Interviewer: The target is an NTF2 fold immunity protein domain-containing protein from Duganella sp. Root198D2: MATTETMLGNAKAVATEFFHEMTEWEKWCAEFDVNRSSEETHELRLTRLEAIFNNYLTAKALKHKQSRYEFLDFEMPPEFSHGISSVEPAEGGKVWVYKPTGMMNGRARFLMESEDGTWKVAFREDDVANTGKWRKALDL

The starting nanobody, numbered sequentially along its chain, is: QVQLQESGGGLVQAGGSLRLSCAVSGITFSSSVFYWYRQAPGKQRELVAIITDKGLIYYADSAKGRFTISRDNTKNTVYLQMDNLKPEDTAVYYCNAIAEAKSYWGQGTQVTVSS

Predicted starting complex, target first:
């Protein structure tokens, strides 16, 4: 039986690893490789991103087409490097994980769900200007 | 039905080598992207290497210079050659593919590196 503190800690640990992997993906995407065509660069960015999502997303989220797959958006400095600002319980034994977005005092939050004893990322919401109004993001 | 079957794991001394195989059926092998992951006890599963259908390759930093991913489209098999093994490479190694937005995993093969 998991306590609330243990549940939050376990979900936070997985989200921390996910943010780190996304940060490293963003940094890697920004690197220049003179020996690759633009088509090869796109393919590697996509497949490495798919590997991260494959490892961290819920089964439902993995089936949903993420817009980041199509546009391969990444930022420098990395968006995901801002780290976790807070965690809190959500309905149904789930967990909200919050981070700053780095723009307009905005925030993002990620819903964490347990699948077969493993915490996964279900979806993201954004509060673009820190107004208290959360909107579903098109991608993670 | 999609099946990925890893083999080739075992016990090896530090500095040794192993070659893992992943036999694949139930998907079109030549158009698929394949992944190796590993999971050490108490740790989150981590990516080791990627090989795309066009033969492009990515290695995680922990694998660079020591591990080699390859594929044989005539045998529908993906390989991971692991050289200069270290105790920290001890983990269950999983072969993985994504087809039609579904993720398929093998059962894993244990690699144990003694010091």
């Amino acid at each position: 039986m998991a306590t609330t503190e243990t549940m939050l800690g376990n979900a936070k640990a997985v989200a921390t690893e996910f943010f780190h992997e996304m940060t490293e993906w963003e940094k890697w995407c920004a690197e220049f490789d003179v020996n690759r065509s633009s088509e090869e660069t796109h393919e590697l960015r996509l497949t490495r991103l798919e590997a991260i999502f494959n490892n961290y997303l819920t089964a439902k989220a993995l089936k949903h087409k993420q817009s980041r797959y199509e546009f391969l958006d990444f930022e420098m400095p990395p968006e995901f490097s801002h780290g976790i600002s807070s965690v809190e319980p959500a309905e149904g034994g789930k967990v909200w994980v919050y981070k700053p977005t780095g723009m307009m005092n905005g925030r993002a939050r990620f819903l964490m769900e347990s699948e077969d004893g493993t915490w996964k990322v279900a979806f993201r919401e954004d509060d673009v200007a820190n107004t208290g109004k959360w909107r579903k993001a098109l991608d993670l | 039905q999609v099946q990925l079957q890893e083999s080739g794991g075992g016990l090896v001394q530090a500095g040794g080598s192993l070659r893992l195989s992943c036999a694949v059926s139930g998907i079109t092998f030549s158009s698929s992207v394949f992944y190796w992951y590993r999971q050490a006890p108490g740790k989150q599963r981590e990516l080791v290497a990627i090989i795309t259908d066009k033969g492009l390759i990515y290695y995680a930093d922990s694998a660079k210079g020591r591990f080699t991913i390859s594929r044989d489209n005539t045998k529908n098999t993906v390989y991971l050659q692991m050289d200069n093994l270290k105790p920290e490479d001890t983990a269950v190694y999983y072969c993985n593919a994504i087809a039609e937005a579904k993720s398929y995993w093998g059962q894993g093969t244990q690699v144990t590196v003694s010091s």

Designer: Every structure and binding outcome here is a computer prediction, not a measurement.

Interviewer: What happens with I50->L + T52->I + N96->R in the binder?

Designer: In CDR2, I50 rests against target T47 and R48, while T52 touches T47 and hydrogen-bonds to target E43. In CDR3, N96 bonds to target N54. The mutant is predicted to destabilize the complex greatly and has no reliable placement. Losing two polar contacts may matter, but the edits cannot be judged separately.

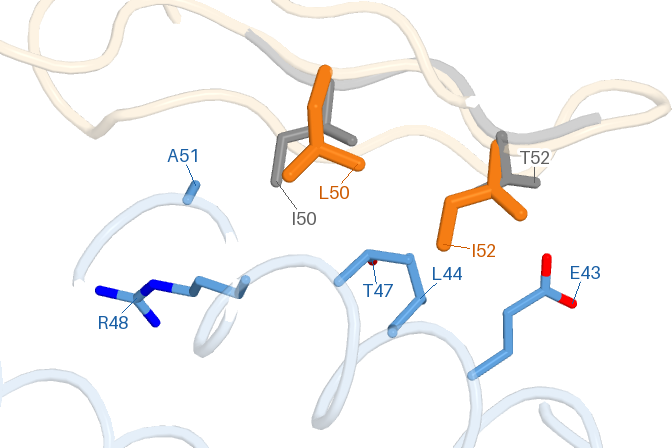
I50->L and T52->I are overlaid on the parent pose near target E43, T47 and R48, with old side chains gray, new ones orange and target residues blue. Only one of the repeated predictions is pictured each time, with dashes for its possible hydrogen bonds; the description keeps to bonds found in a majority of the models.

Interviewer: And T52->K + L56->H + N96->T?

Designer: T52 and N96 make those same bonds, and L56, in CDR2, lies across target E40, E43 and L44. The combination is predicted to be very damaging. No dependable structure emerges, so I can only suggest that a lysine near target glutamates fails to compensate for the disturbed fit.

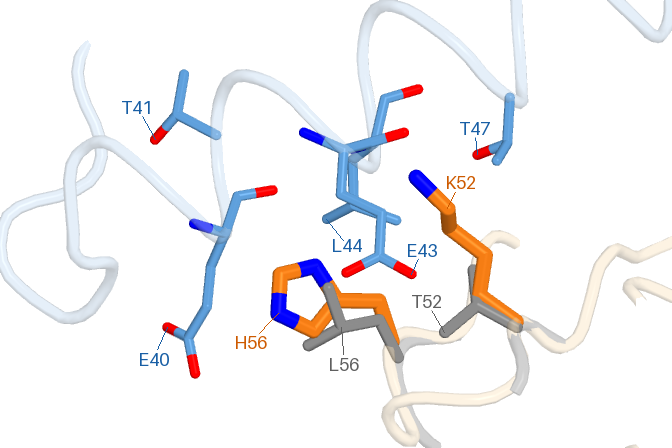
T52->K and L56->H are overlaid on the parent pose beside target E40, E43 and L44.

Interviewer: What about Y35->D alone?

Designer: Y35, in CDR1, sits against target A51. Aspartate is predicted to destabilize the complex severely, leaving the binding geometry uncertain. It probably removes useful bulk while putting a negative charge near target E50.

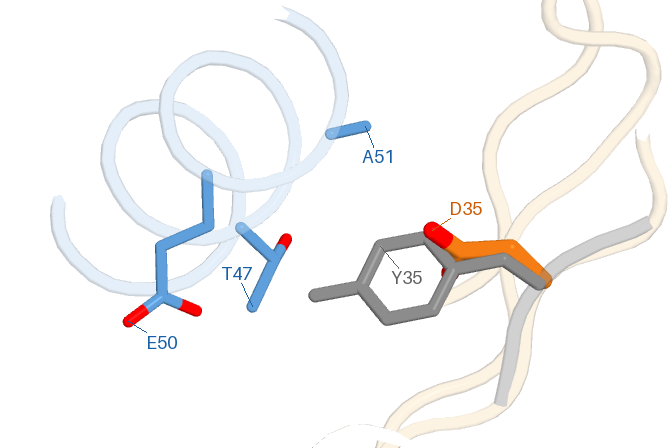
Y35->D is overlaid on the parent pose near target T47, E50 and A51.

Interviewer: How does V33->Q + Y35->N + I57->W fare?

Designer: In CDR1, V33 touches target T47 and Y35 touches A51, while I57 in CDR2 only grazes target L44. The mutant is predicted to be highly damaging, with no convincing arrangement. Two amides may be poor replacements for nonpolar packing, though the bulky tryptophan could also contribute.

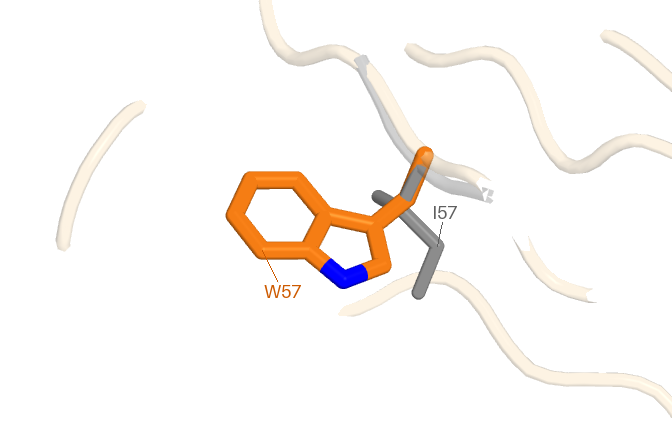
I57->W is overlaid on the parent pose, with no target residue close enough to draw.

Interviewer: What does Y35->F do?

Designer: It removes only the hydroxyl from the ring against target A51, and is predicted to destabilize the complex. Phenylalanine touches target T47 and A51, but the binder shifts. Its framework Q44 gains a bond to target H20, while its Y37 loses hydrogen bonds to target N54 and the A51 backbone. The hydroxyl may help hold the binder in register.

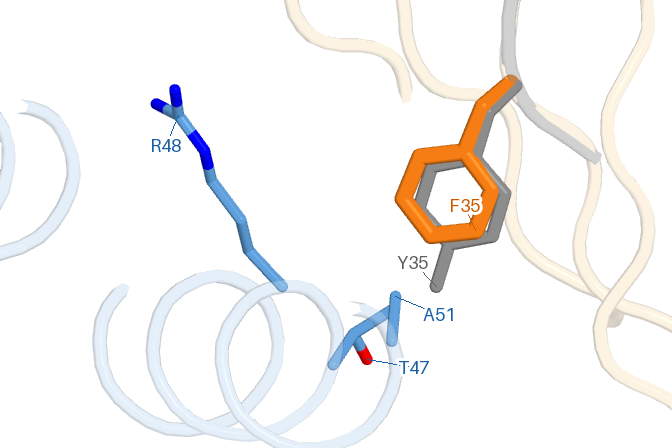
Y35->F appears near target T47, R48 and A51, with the old binder overlaid on the new pose.

Interviewer: And I50->L + Y58->F + A101->G?

Designer: I50 contacts target T47 and R48. Y58, in CDR2, lies against target W28 and R48 and hydrogen-bonds to the latter, and A101, in CDR3, brushes target L62 and K63. The mutant is predicted to be tolerated, with no real gain, so the parent sequence stays. Leucine and phenylalanine preserve the packing without the bond to R48, suggesting that this hydroxyl is dispensable.

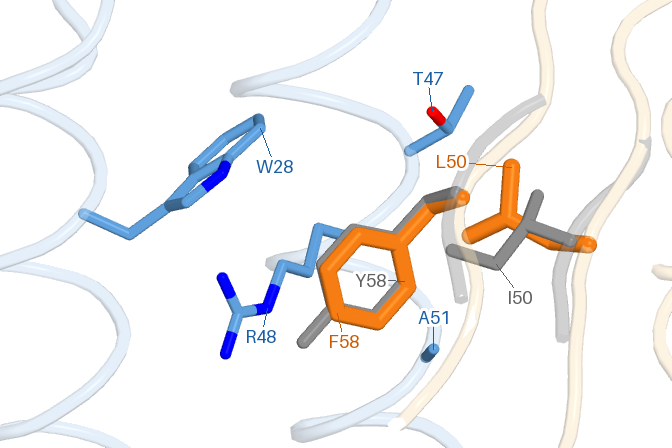
I50->L and Y58->F are shown with target W28, T47 and R48.

Interviewer: What about Y58->E?

Designer: This replaces the ring against target W28 and R48 with an acid, and is predicted to be severely damaging. The binder finds no trustworthy placement. Glutamate could in principle pair with arginine, but that apparently cannot replace a broad aromatic surface.

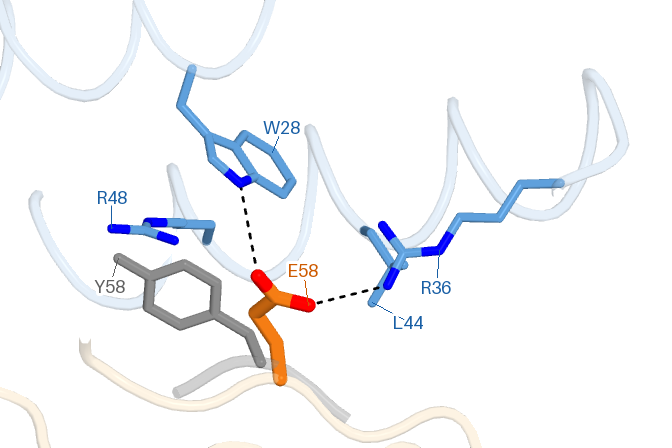
Y58->E is shown among target W28, R36, L44 and R48.

Interviewer: How does I98->N fare?

Designer: I98, in CDR3, leans on target N54. The edit is predicted to stabilize the complex, and it enters the parent sequence. N98 hydrogen-bonds to N54, probably suiting that polar amide better than a hydrocarbon does. Binder S103 loses its own bond to N54, but binder W105 now packs there, and binder Y37 gains packing against target A51.

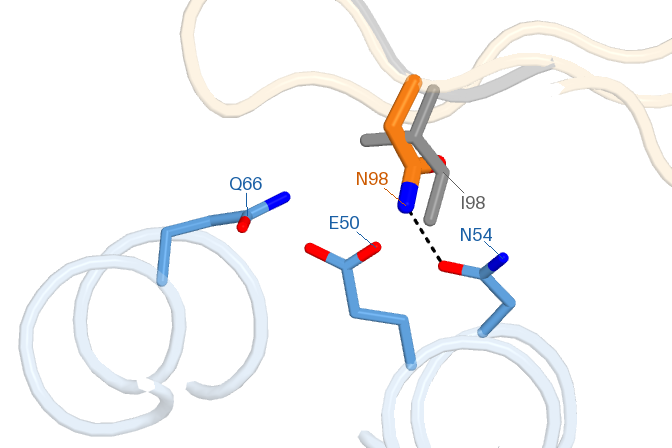
I98->N is shown with target E50, N54 and Q66.

Interviewer: And Y35->R + D53->V + L56->I?

Designer: Y35 now hydrogen-bonds to target E50 as well as touching A51. D53, in CDR2, sits near the like charge of target E43, and L56 covers target E40, E43 and L44. The mutant is predicted to destabilize the complex greatly, with no reliable geometry. Any relief of repulsion seems outweighed, perhaps by losing the tyrosine.

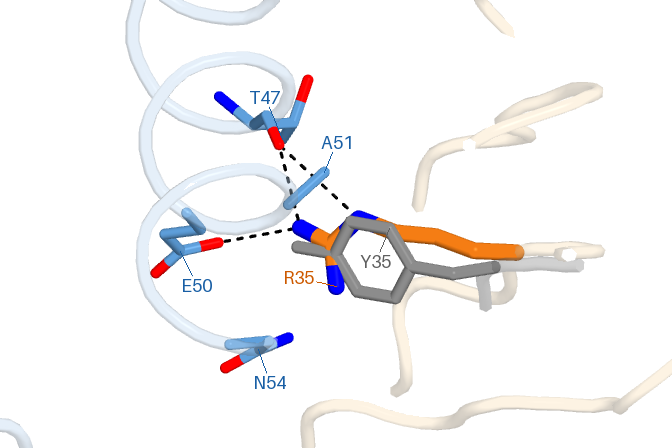
Y35->R is shown with target T47, E50, A51 and N54.

Interviewer: What does E100->D do?

Designer: E100, in CDR3, has no lasting contact with the target. The edit is predicted to be tolerated, making little difference, and is not kept. Aspartate also finds no steady partner, which likely explains the indifference.

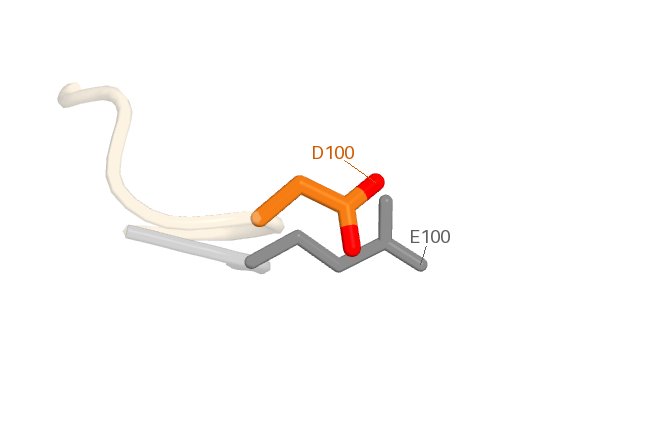
E100->D is shown with no target residue near enough to draw.

Interviewer: What about L56->M + Y58->M + S103->R?

Designer: L56 lies on target E40, E43 and L44, Y58 meets target W28 and R48, and S103 in CDR3 skims target N54 and L62. The combination is predicted to be very damaging and gives no credible placement. Flexible methionines may fit less snugly than leucine and a ring, or the arginine may crowd its neighbors.

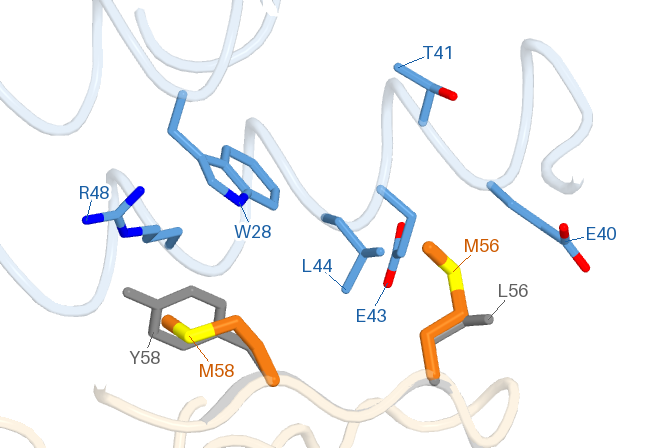
L56->M and Y58->M are overlaid on the parent pose near target W28, E43, L44 and R48.

Interviewer: And E100->D + A101->G + K102->T?

Designer: In this CDR3 stretch, only A101 has a steady contact, against target K63. The mutant is predicted to be advantageous, and all three edits join N98 in the parent sequence. The D100 backbone hydrogen-bonds to K63, which G101 and T102 touch lightly, and binder Y35 and N98 gain packing against target E50. The loop may settle more comfortably. E100->D alone is neutral, and neither other edit is isolated, so the credit goes to the set.

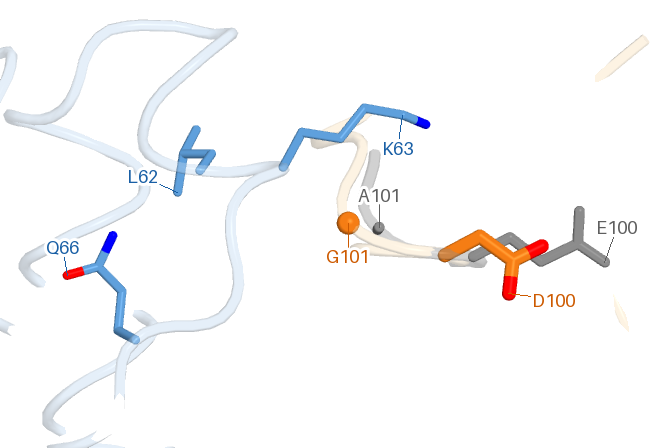
E100->D and A101->G are shown with target L62, K63 and Q66.

Interviewer: How does I50->V fare?

Designer: I50 still rests against target T47 and R48. Shortening it is predicted to destabilize the complex. Valine only grazes T47 and no longer reaches R48, so this position seems to need the extra carbon that isoleucine and leucine share.

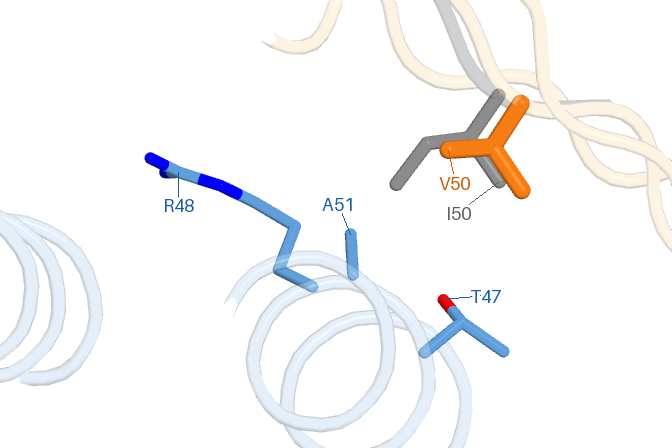
I50->V is shown beside target T47, R48 and A51.

Interviewer: What about T52->Q?

Designer: T52 touches target E43 and hydrogen-bonds to it. Glutamine is predicted to be damaging. It bonds to the E43 backbone and to target T47, but binder L56 loses its packing against E43. The longer side chain may push the loop out of a close fit, at a cost the new bonds do not repay.

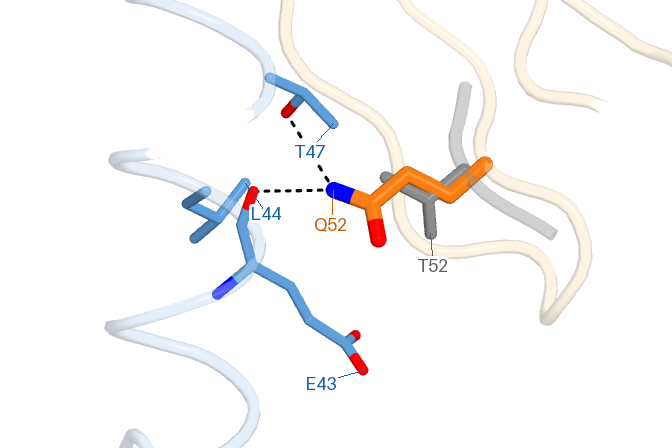
T52->Q is shown with target E43, L44 and T47.

Interviewer: What does G101->R do?

Designer: G101 makes only glancing contact with target L62 and K63. Arginine is predicted to be tolerated without benefit, so glycine stays. R101 lies against K63 and bonds to its backbone, but binder D100 loses its bond to K63, Y37 its bond to target N54, and N98 its packing against target E50. Gains and losses appear to cancel.

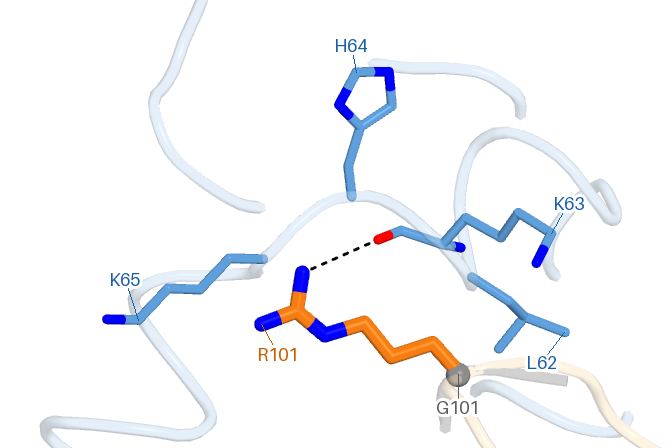
G101->R is shown with target L62, K63, H64 and K65.

Interviewer: And Y35->L?

Designer: Y35 presses against target E50 and A51 and hydrogen-bonds to E50. Leucine is predicted to destabilize the complex greatly. It keeps only the A51 contact, the binder shifts, and its Y37 loses bonds to target A51 and N54. Phenylalanine brings similar changes, suggesting that hydrophobic bulk alone cannot anchor this position.

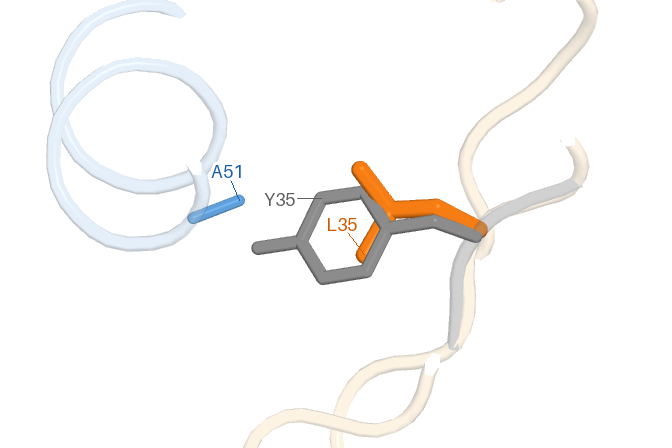
Y35->L appears beside target A51, with the old binder overlaid on the new pose.

Interviewer: How does T52->N + Y58->D + S103->V fare?

Designer: T52 bonds to target E43, Y58 rests on target W28 and R48, and S103 brushes target N54 and L62. The mutant is predicted to be highly damaging. D58 forms a salt bridge with R48 and touches target L44, and V103 packs against N54 and L62. However, the W28 contact disappears, N52 scarcely reaches E43, and binder V33 leaves target T47. The lost contacts probably outweigh the new charge pair.

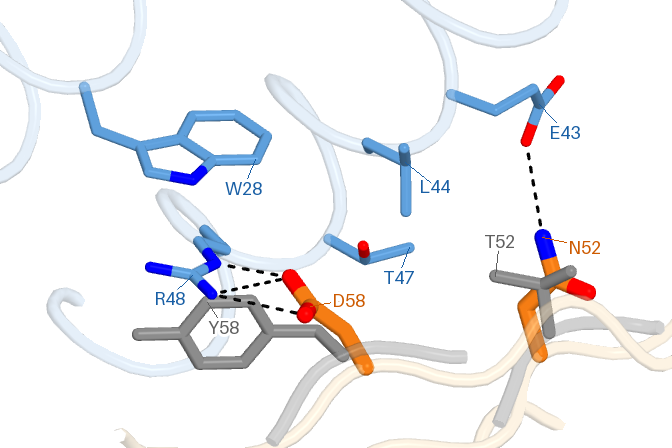
Y58->D and T52->N are shown with target W28, E43, L44 and R48.

Interviewer: Which design comes out best overall?

Designer: The one carrying I98->N + E100->D + A101->G + K102->T, which together are predicted to stabilize the complex greatly relative to the start, with a confidently modelled interface. Its sequence is: QVQLQESGGGLVQAGGSLRLSCAVSGITFSSSVFYWYRQAPGKQRELVAIITDKGLIYYADSAKGRFTISRDNTKNTVYLQMDNLKPEDTAVYYCNANADGTSYWGQGTQVTVSS

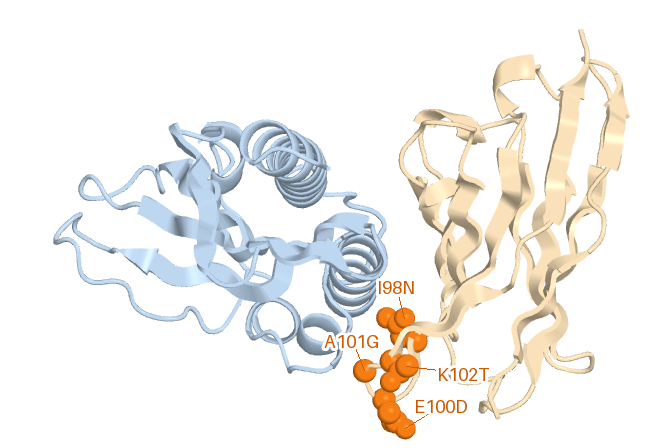
The whole final complex is shown with the target pale blue, the binder pale orange and the side chains that differ from the start as orange spheres.

Interviewer: What does this target want from a binder?

Designer: The predictions favor close packing along the target's helical face from E40 to N55, secured by hydrogen bonds. On the binder, they favor tyrosine at 35, where every replacement tried fares worse, and an aromatic ring at 58 against target W28 and R48. Position 50 suits isoleucine or, apparently, leucine, and 52 suits a compact threonine. Binder V33, Y37, R45, L56 and N96 also carry contacts, though none is tested alone.

In CDR3, the predictions favor asparagine at 98, facing target E50 and N54, and the D100, G101, T102 stretch beside target K63, with some freedom at 101. They argue against shrinking binder position 50, lengthening 52, or trading the rings at 35 and 58 for charges, even where an opposite charge lies nearby on the target.